A tryptophan on a strand of the target, gamma-glutamylcyclotransferase from Pterygota, was the most distinctive residue in a site otherwise made mostly of loops. The binder was a nanobody (VHH). All structures and binding effects described here were computed, and none was measured.

Target sequence: MTGKFRYFAYGSNLLEKRIHINNPTAKRVSIGKLQNFRLDFNYWSERWGGNAATVVPDDNECVWGAIWDIDNSNMADLDRQEGVDAGVYKVINVNVEDPSGANMTCRSYQLCSLPTYSPQLPSSRYPSKIYLDTIIKGAVESKLPNDYIEKLRNIPHNNFSGPVNFEIN

Starting nanobody: QVQLQESGGGLVQAGGSLRLSCVASGRIYSTDLMVWFRQAPGKERKFVAAIVEEATYYAESVKGRFTISRDNAKNTVHLQMNSLKPEDTAVYYCHSVSPSTKKEYWGKGTQVTVSS

Numbering is sequential along each chain and follows no antibody scheme. In the starting model, that tryptophan, Trp44, lay against the binder's Leu33, Phe47, Ala50 and Tyr57. The target's Ser123 and Ser124 met residues from CDR1 and CDR2, while its loop around Asn159 and Phe160 met CDR3 and nearby framework. Each trial was made from, and compared with, the parent sequence, meaning the best design up to that point.

## Trial 1: Positions 57 and 97

Y57L+V97P was predicted to impair binding severely. In CDR2, Tyr57 had rested on the target's Trp44 and hydrogen-bonded to its Ser124 backbone, while Val97 in CDR3 had contacted target Asn159 and Phe160. The variant could not be placed reliably. Losing the aromatic ring or constraining CDR3 with proline could each have been responsible.

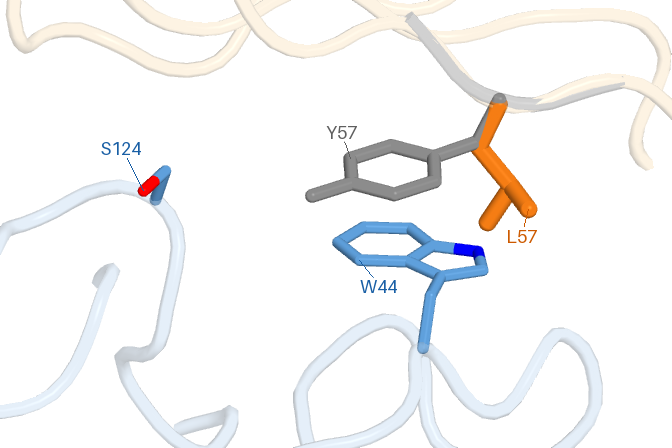
Y57L, laid onto the earlier design's pose, is shown beside target Trp44 and Ser124, with the old side chain gray, the new one orange and target residues blue. Dashes in these pictures mark polar contacts in a single prediction; some don't hold up in repeat predictions, and the text doesn't count them.

## Trial 2: Positions 31 and 98

With T31S+S98A, the modelled interaction got much weaker. Thr31 in CDR1 had leaned on target Ser123, and Ser98 in CDR3 had only grazed target Asn158 and Asn159. No dependable pose emerged, and these modest contacts did not explain so large a loss.

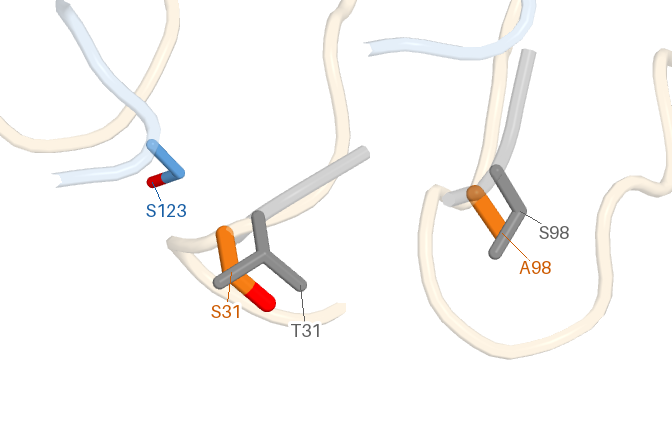
T31S+S98A is shown with target Ser123.

## Trial 3: Position 57

Y57H was predicted to improve binding and entered the parent sequence. The binder's His57 still lay against target Trp44, although the hydrogen bond to the target's Ser124 backbone was gone. That bond was apparently dispensable, and a smaller aromatic ring may have fitted more comfortably beside the indole.

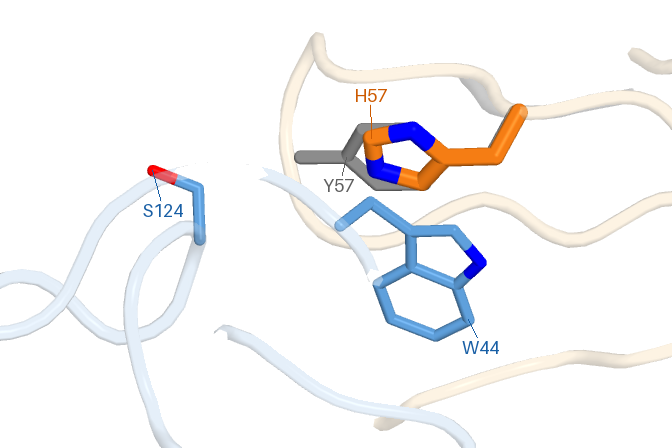
Y57H is shown with target Trp44 and Ser124.

## Trial 4: Position 33

L33Y was expected to hurt binding badly. In the parent sequence, Leu33 of CDR1 touched both Trp44 and Phe160, bridging two aromatic residues of the target. The tyrosine variant had no trustworthy placement, plausibly because its longer, rigid side chain overfilled the space between them.

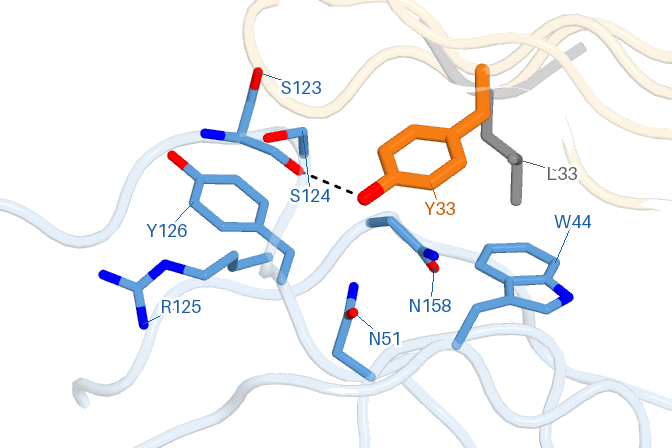
L33Y is shown among target residues including Trp44, Ser123, Tyr126 and Asn158.

## Trial 5: Position 55

A55V left predicted binding essentially unchanged and was not kept. Ala55 in CDR2 had just brushed target Ser124, whereas valine settled against it. Extra nonpolar contact with a small polar residue seemed to offer little.

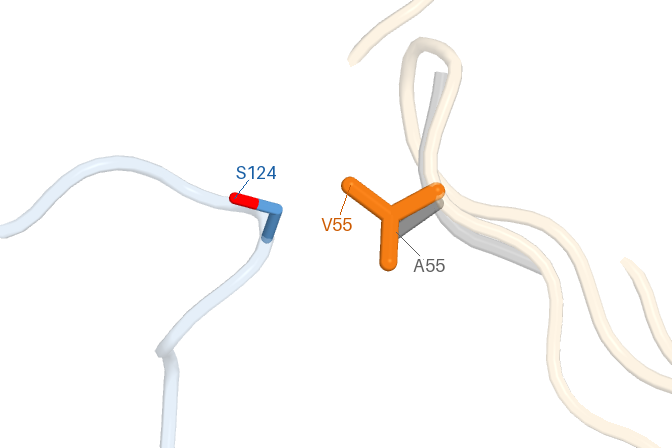
A55V is shown beside target Ser124.

## Trial 6: Position 50

A50L was predicted to diminish binding sharply. Ala50 in CDR2 had sat directly against target Trp44, and with leucine the complex could not be modelled with confidence. The alanine's methyl group probably left room for the indole that a larger side chain would have occupied.

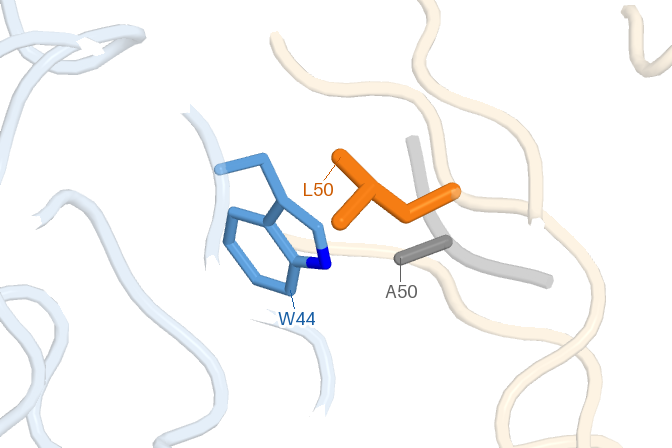
A50L is shown beside target Trp44.

## Trial 7: Position 97

V97I made the modelled interaction much weaker. Isoleucine kept valine's contacts with target Asn159 and Phe160, and the binder's Leu33 and Glu53 gained contacts with target Asn158 and Ser124, respectively. However, a backbone hydrogen bond to Asn159 moved from the binder's Lys102 to its Ser98. The added bulk may have shifted CDR3 into a less favorable arrangement despite the new contacts.

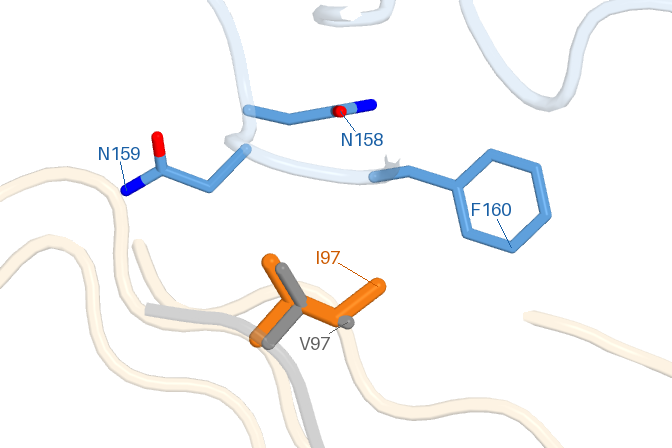
V97I is shown with target Asn158, Asn159 and Phe160.

## Trial 8: Positions 59 and 99

A59I+P99H was expected to hurt binding greatly. Ala59 in CDR2 had scarcely reached target Glu46, while Pro99 in CDR3 had nestled against target Tyr126 and Asn158. The variant's position on the target was uncertain. Both substitutions added bulk and one removed proline's backbone constraint, so the cause could not be isolated.

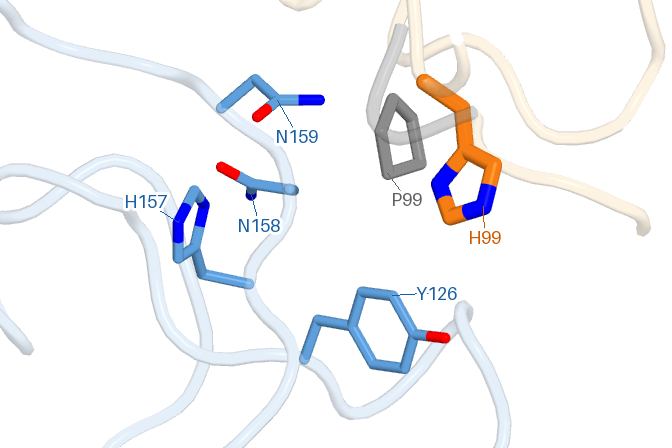
P99H is shown with target Tyr126, His157, Asn158 and Asn159.

## Trial 9: Positions 97 and 104

V97S+E104S was predicted to boost binding, and both CDR3 substitutions joined His57 in the parent sequence. Ser97 retained the contacts with target Asn159 and Phe160. Where Glu104 had hydrogen-bonded to target Ser161, Ser104 bonded to both the backbone and side chain of Asn159. The binder's Leu33 also gained contact with target Asn158. Short polar side chains may have let CDR3 fit this loop more closely, though neither substitution was tested alone.

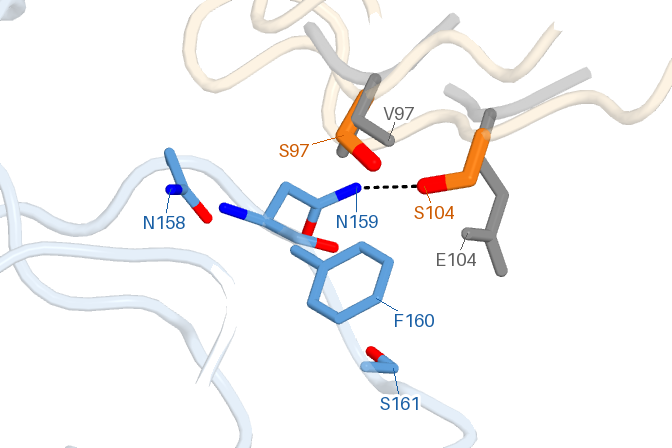
V97S+E104S is shown with target Asn158, Asn159, Phe160 and Ser161.

## Trial 10: Position 31

T31D made no appreciable difference to predicted binding, so the parent sequence kept threonine. The binder's Thr31 had rested on target Ser123, which aspartate hardly reached. That contact therefore appeared to contribute little.

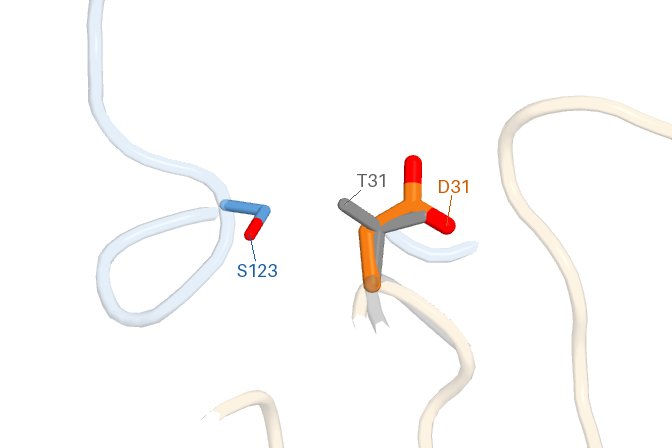
T31D is shown beside target Ser123.

## Trial 11: Position 29

After Y29F, the modelled interaction stayed about the same, and the substitution was not retained. Neither ring at this CDR1 position made lasting contact with the target, consistent with the hydroxyl having no role at the interface.

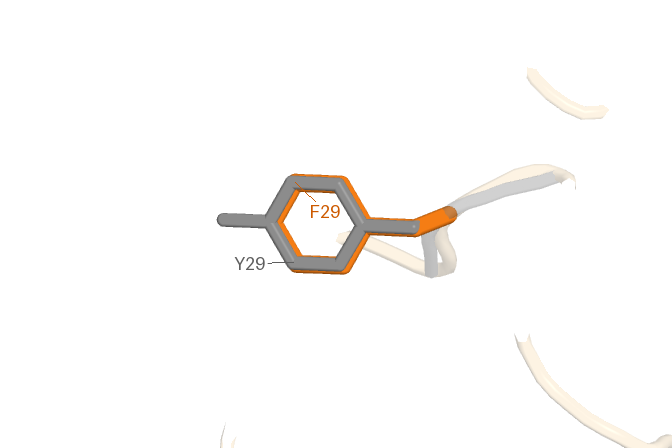
Y29F is shown with no target residue near enough to draw.

## Trial 12: Positions 31 and 102

T31S+K102H was predicted to impair binding. Serine in CDR1 touched target Ser123 more lightly than threonine had. In CDR3, His102 preserved lysine's backbone hydrogen bond to target Asn159, but the binder's Ser104 lost its bonds to that residue. This indirect loss was a plausible cause, although the substitutions' effects could not be separated.

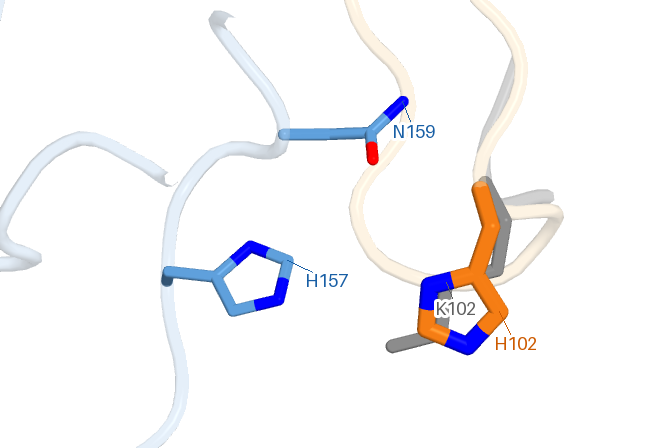
K102H is shown with target His157 and Asn159.

## Trial 13: Positions 57 and 99

The modelled interaction got weaker with H57F+P99A. Both new binder residues kept their predecessors' partners, Phe57 against target Trp44 and Ala99 against target Tyr126 and Asn158. Elsewhere, the binder's Thr31 left target Ser123, and its Ser104 stopped hydrogen-bonding to target Asn159. A looser CDR3 or altered seating on Trp44 might have explained those losses.

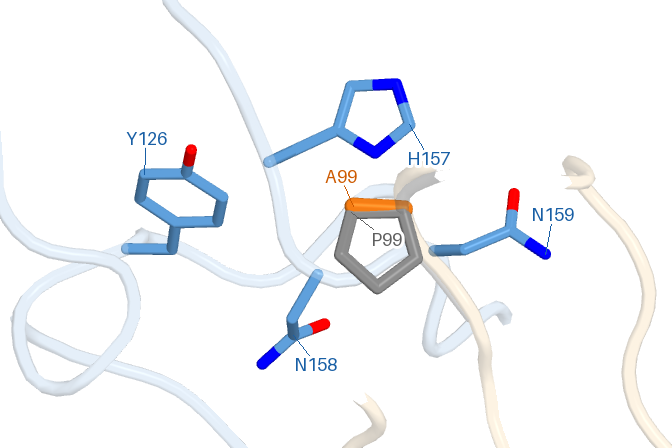
P99A is shown with target Tyr126, His157, Asn158 and Asn159.

## Trial 14: Positions 53 and 104

E53L+S104G was predicted to diminish binding greatly. Glu53 in CDR2 had hydrogen-bonded to target Ser123, whereas leucine only skimmed Ser123 and Ser124. In CDR3, glycine gave up Ser104's bonds to target Asn159 and hardly touched it. Removing polar anchors from two separate loops probably drove the loss, with the share of each unknown.

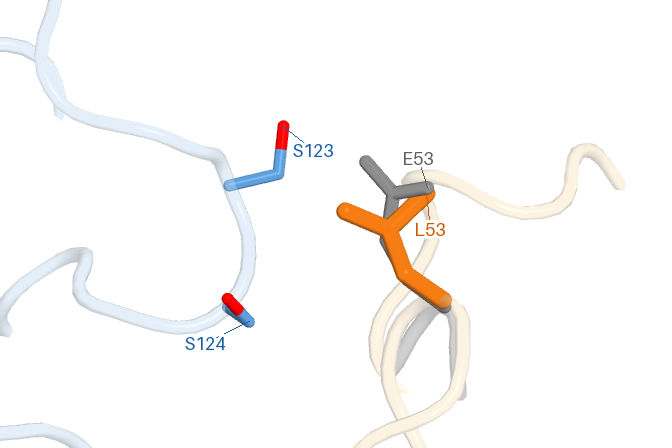
E53L is shown with target Ser123 and Ser124.

## Trial 15: Positions 55 and 97

A55E+S97I was expected to hurt binding severely. The binder's Ala55 had made only glancing contact with target Ser124, and its Ser97 had fitted against target Asn159 and Phe160. No reliable complex was obtained. The result echoed the earlier isoleucine at position 97, though the new charge in CDR2 may also have contributed.

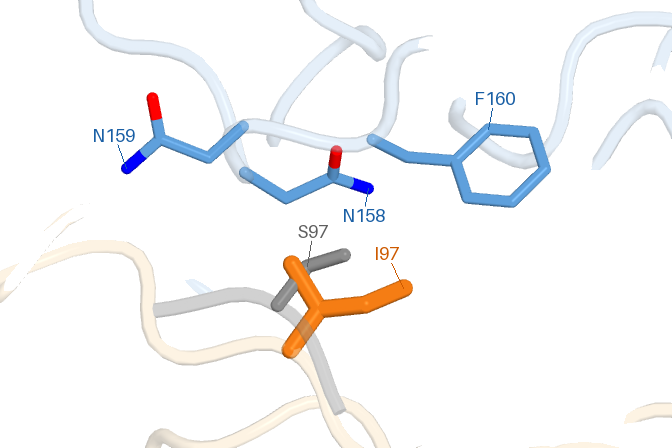
S97I is shown with target Asn158, Asn159 and Phe160.

## Trial 16: Positions 99 and 103

P99S+K103H weakened the modelled interaction. In CDR3, Ser99 kept proline's contact with target Tyr126, lost the one with Asn158 and hydrogen-bonded to the target's His157 backbone. The binder's His103 formed a backbone hydrogen bond to target Asn159, which lysine had merely brushed. Ser104 again lost its bonds to Asn159, and the new ones apparently did not compensate.

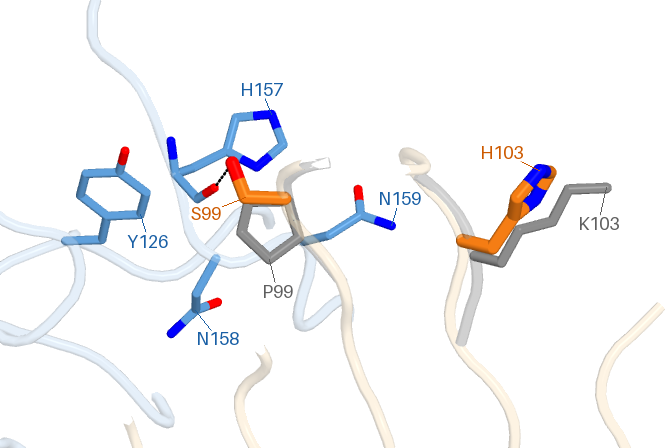
P99S+K103H is shown with target Tyr126, His157, Asn158 and Asn159.

## The resulting design

The best design was Y57H+V97S+E104S, reached in trial 9. Its interface was modelled with confidence, and its predicted binding was much stronger than that of the starting nanobody.

Final nanobody: QVQLQESGGGLVQAGGSLRLSCVASGRIYSTDLMVWFRQAPGKERKFVAAIVEEATHYAESVKGRFTISRDNAKNTVHLQMNSLKPEDTAVYYCHSSSPSTKKSYWGKGTQVTVSS

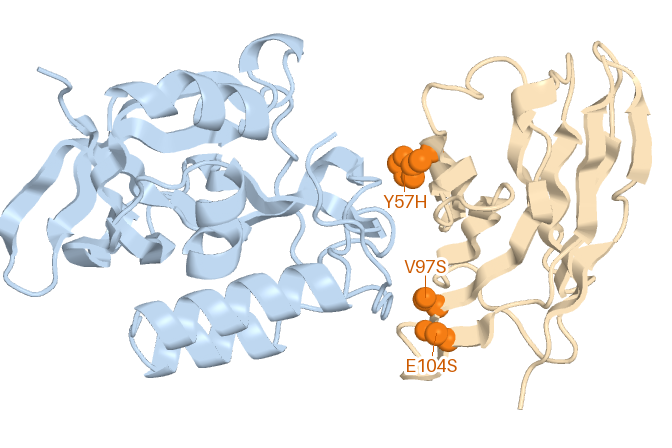
The whole final complex is shown with the target pale blue, the binder pale orange and the side chains that differ from the start as orange spheres.

## What the predictions favored

Around target Trp44, the predictions favored a close fit from the binder's Leu33, Phe47, Ala50 and His57. Histidine was preferred to tyrosine at position 57, while the larger residues tried at 33 and 50 were strongly disfavored. The binder's Leu33, Phe37 and His95 lay against target Phe160. At target Ser123, the favored design kept Val52 for packing and Glu53 for a hydrogen bond. Single substitutions at binder positions 29, 31 and 55 made little predicted difference.

Along the target's Asn158 to Phe160 loop, the predictions favored small polar residues at binder positions 97 and 104, tested as a serine pair, with Pro99 and the Lys102 backbone hydrogen bond retained. They argued against isoleucine at 97 and against disturbing the hydrogen bonds between binder Ser104 and target Asn159: every variant seen to lose them was predicted to bind more weakly, even when it gained contacts elsewhere.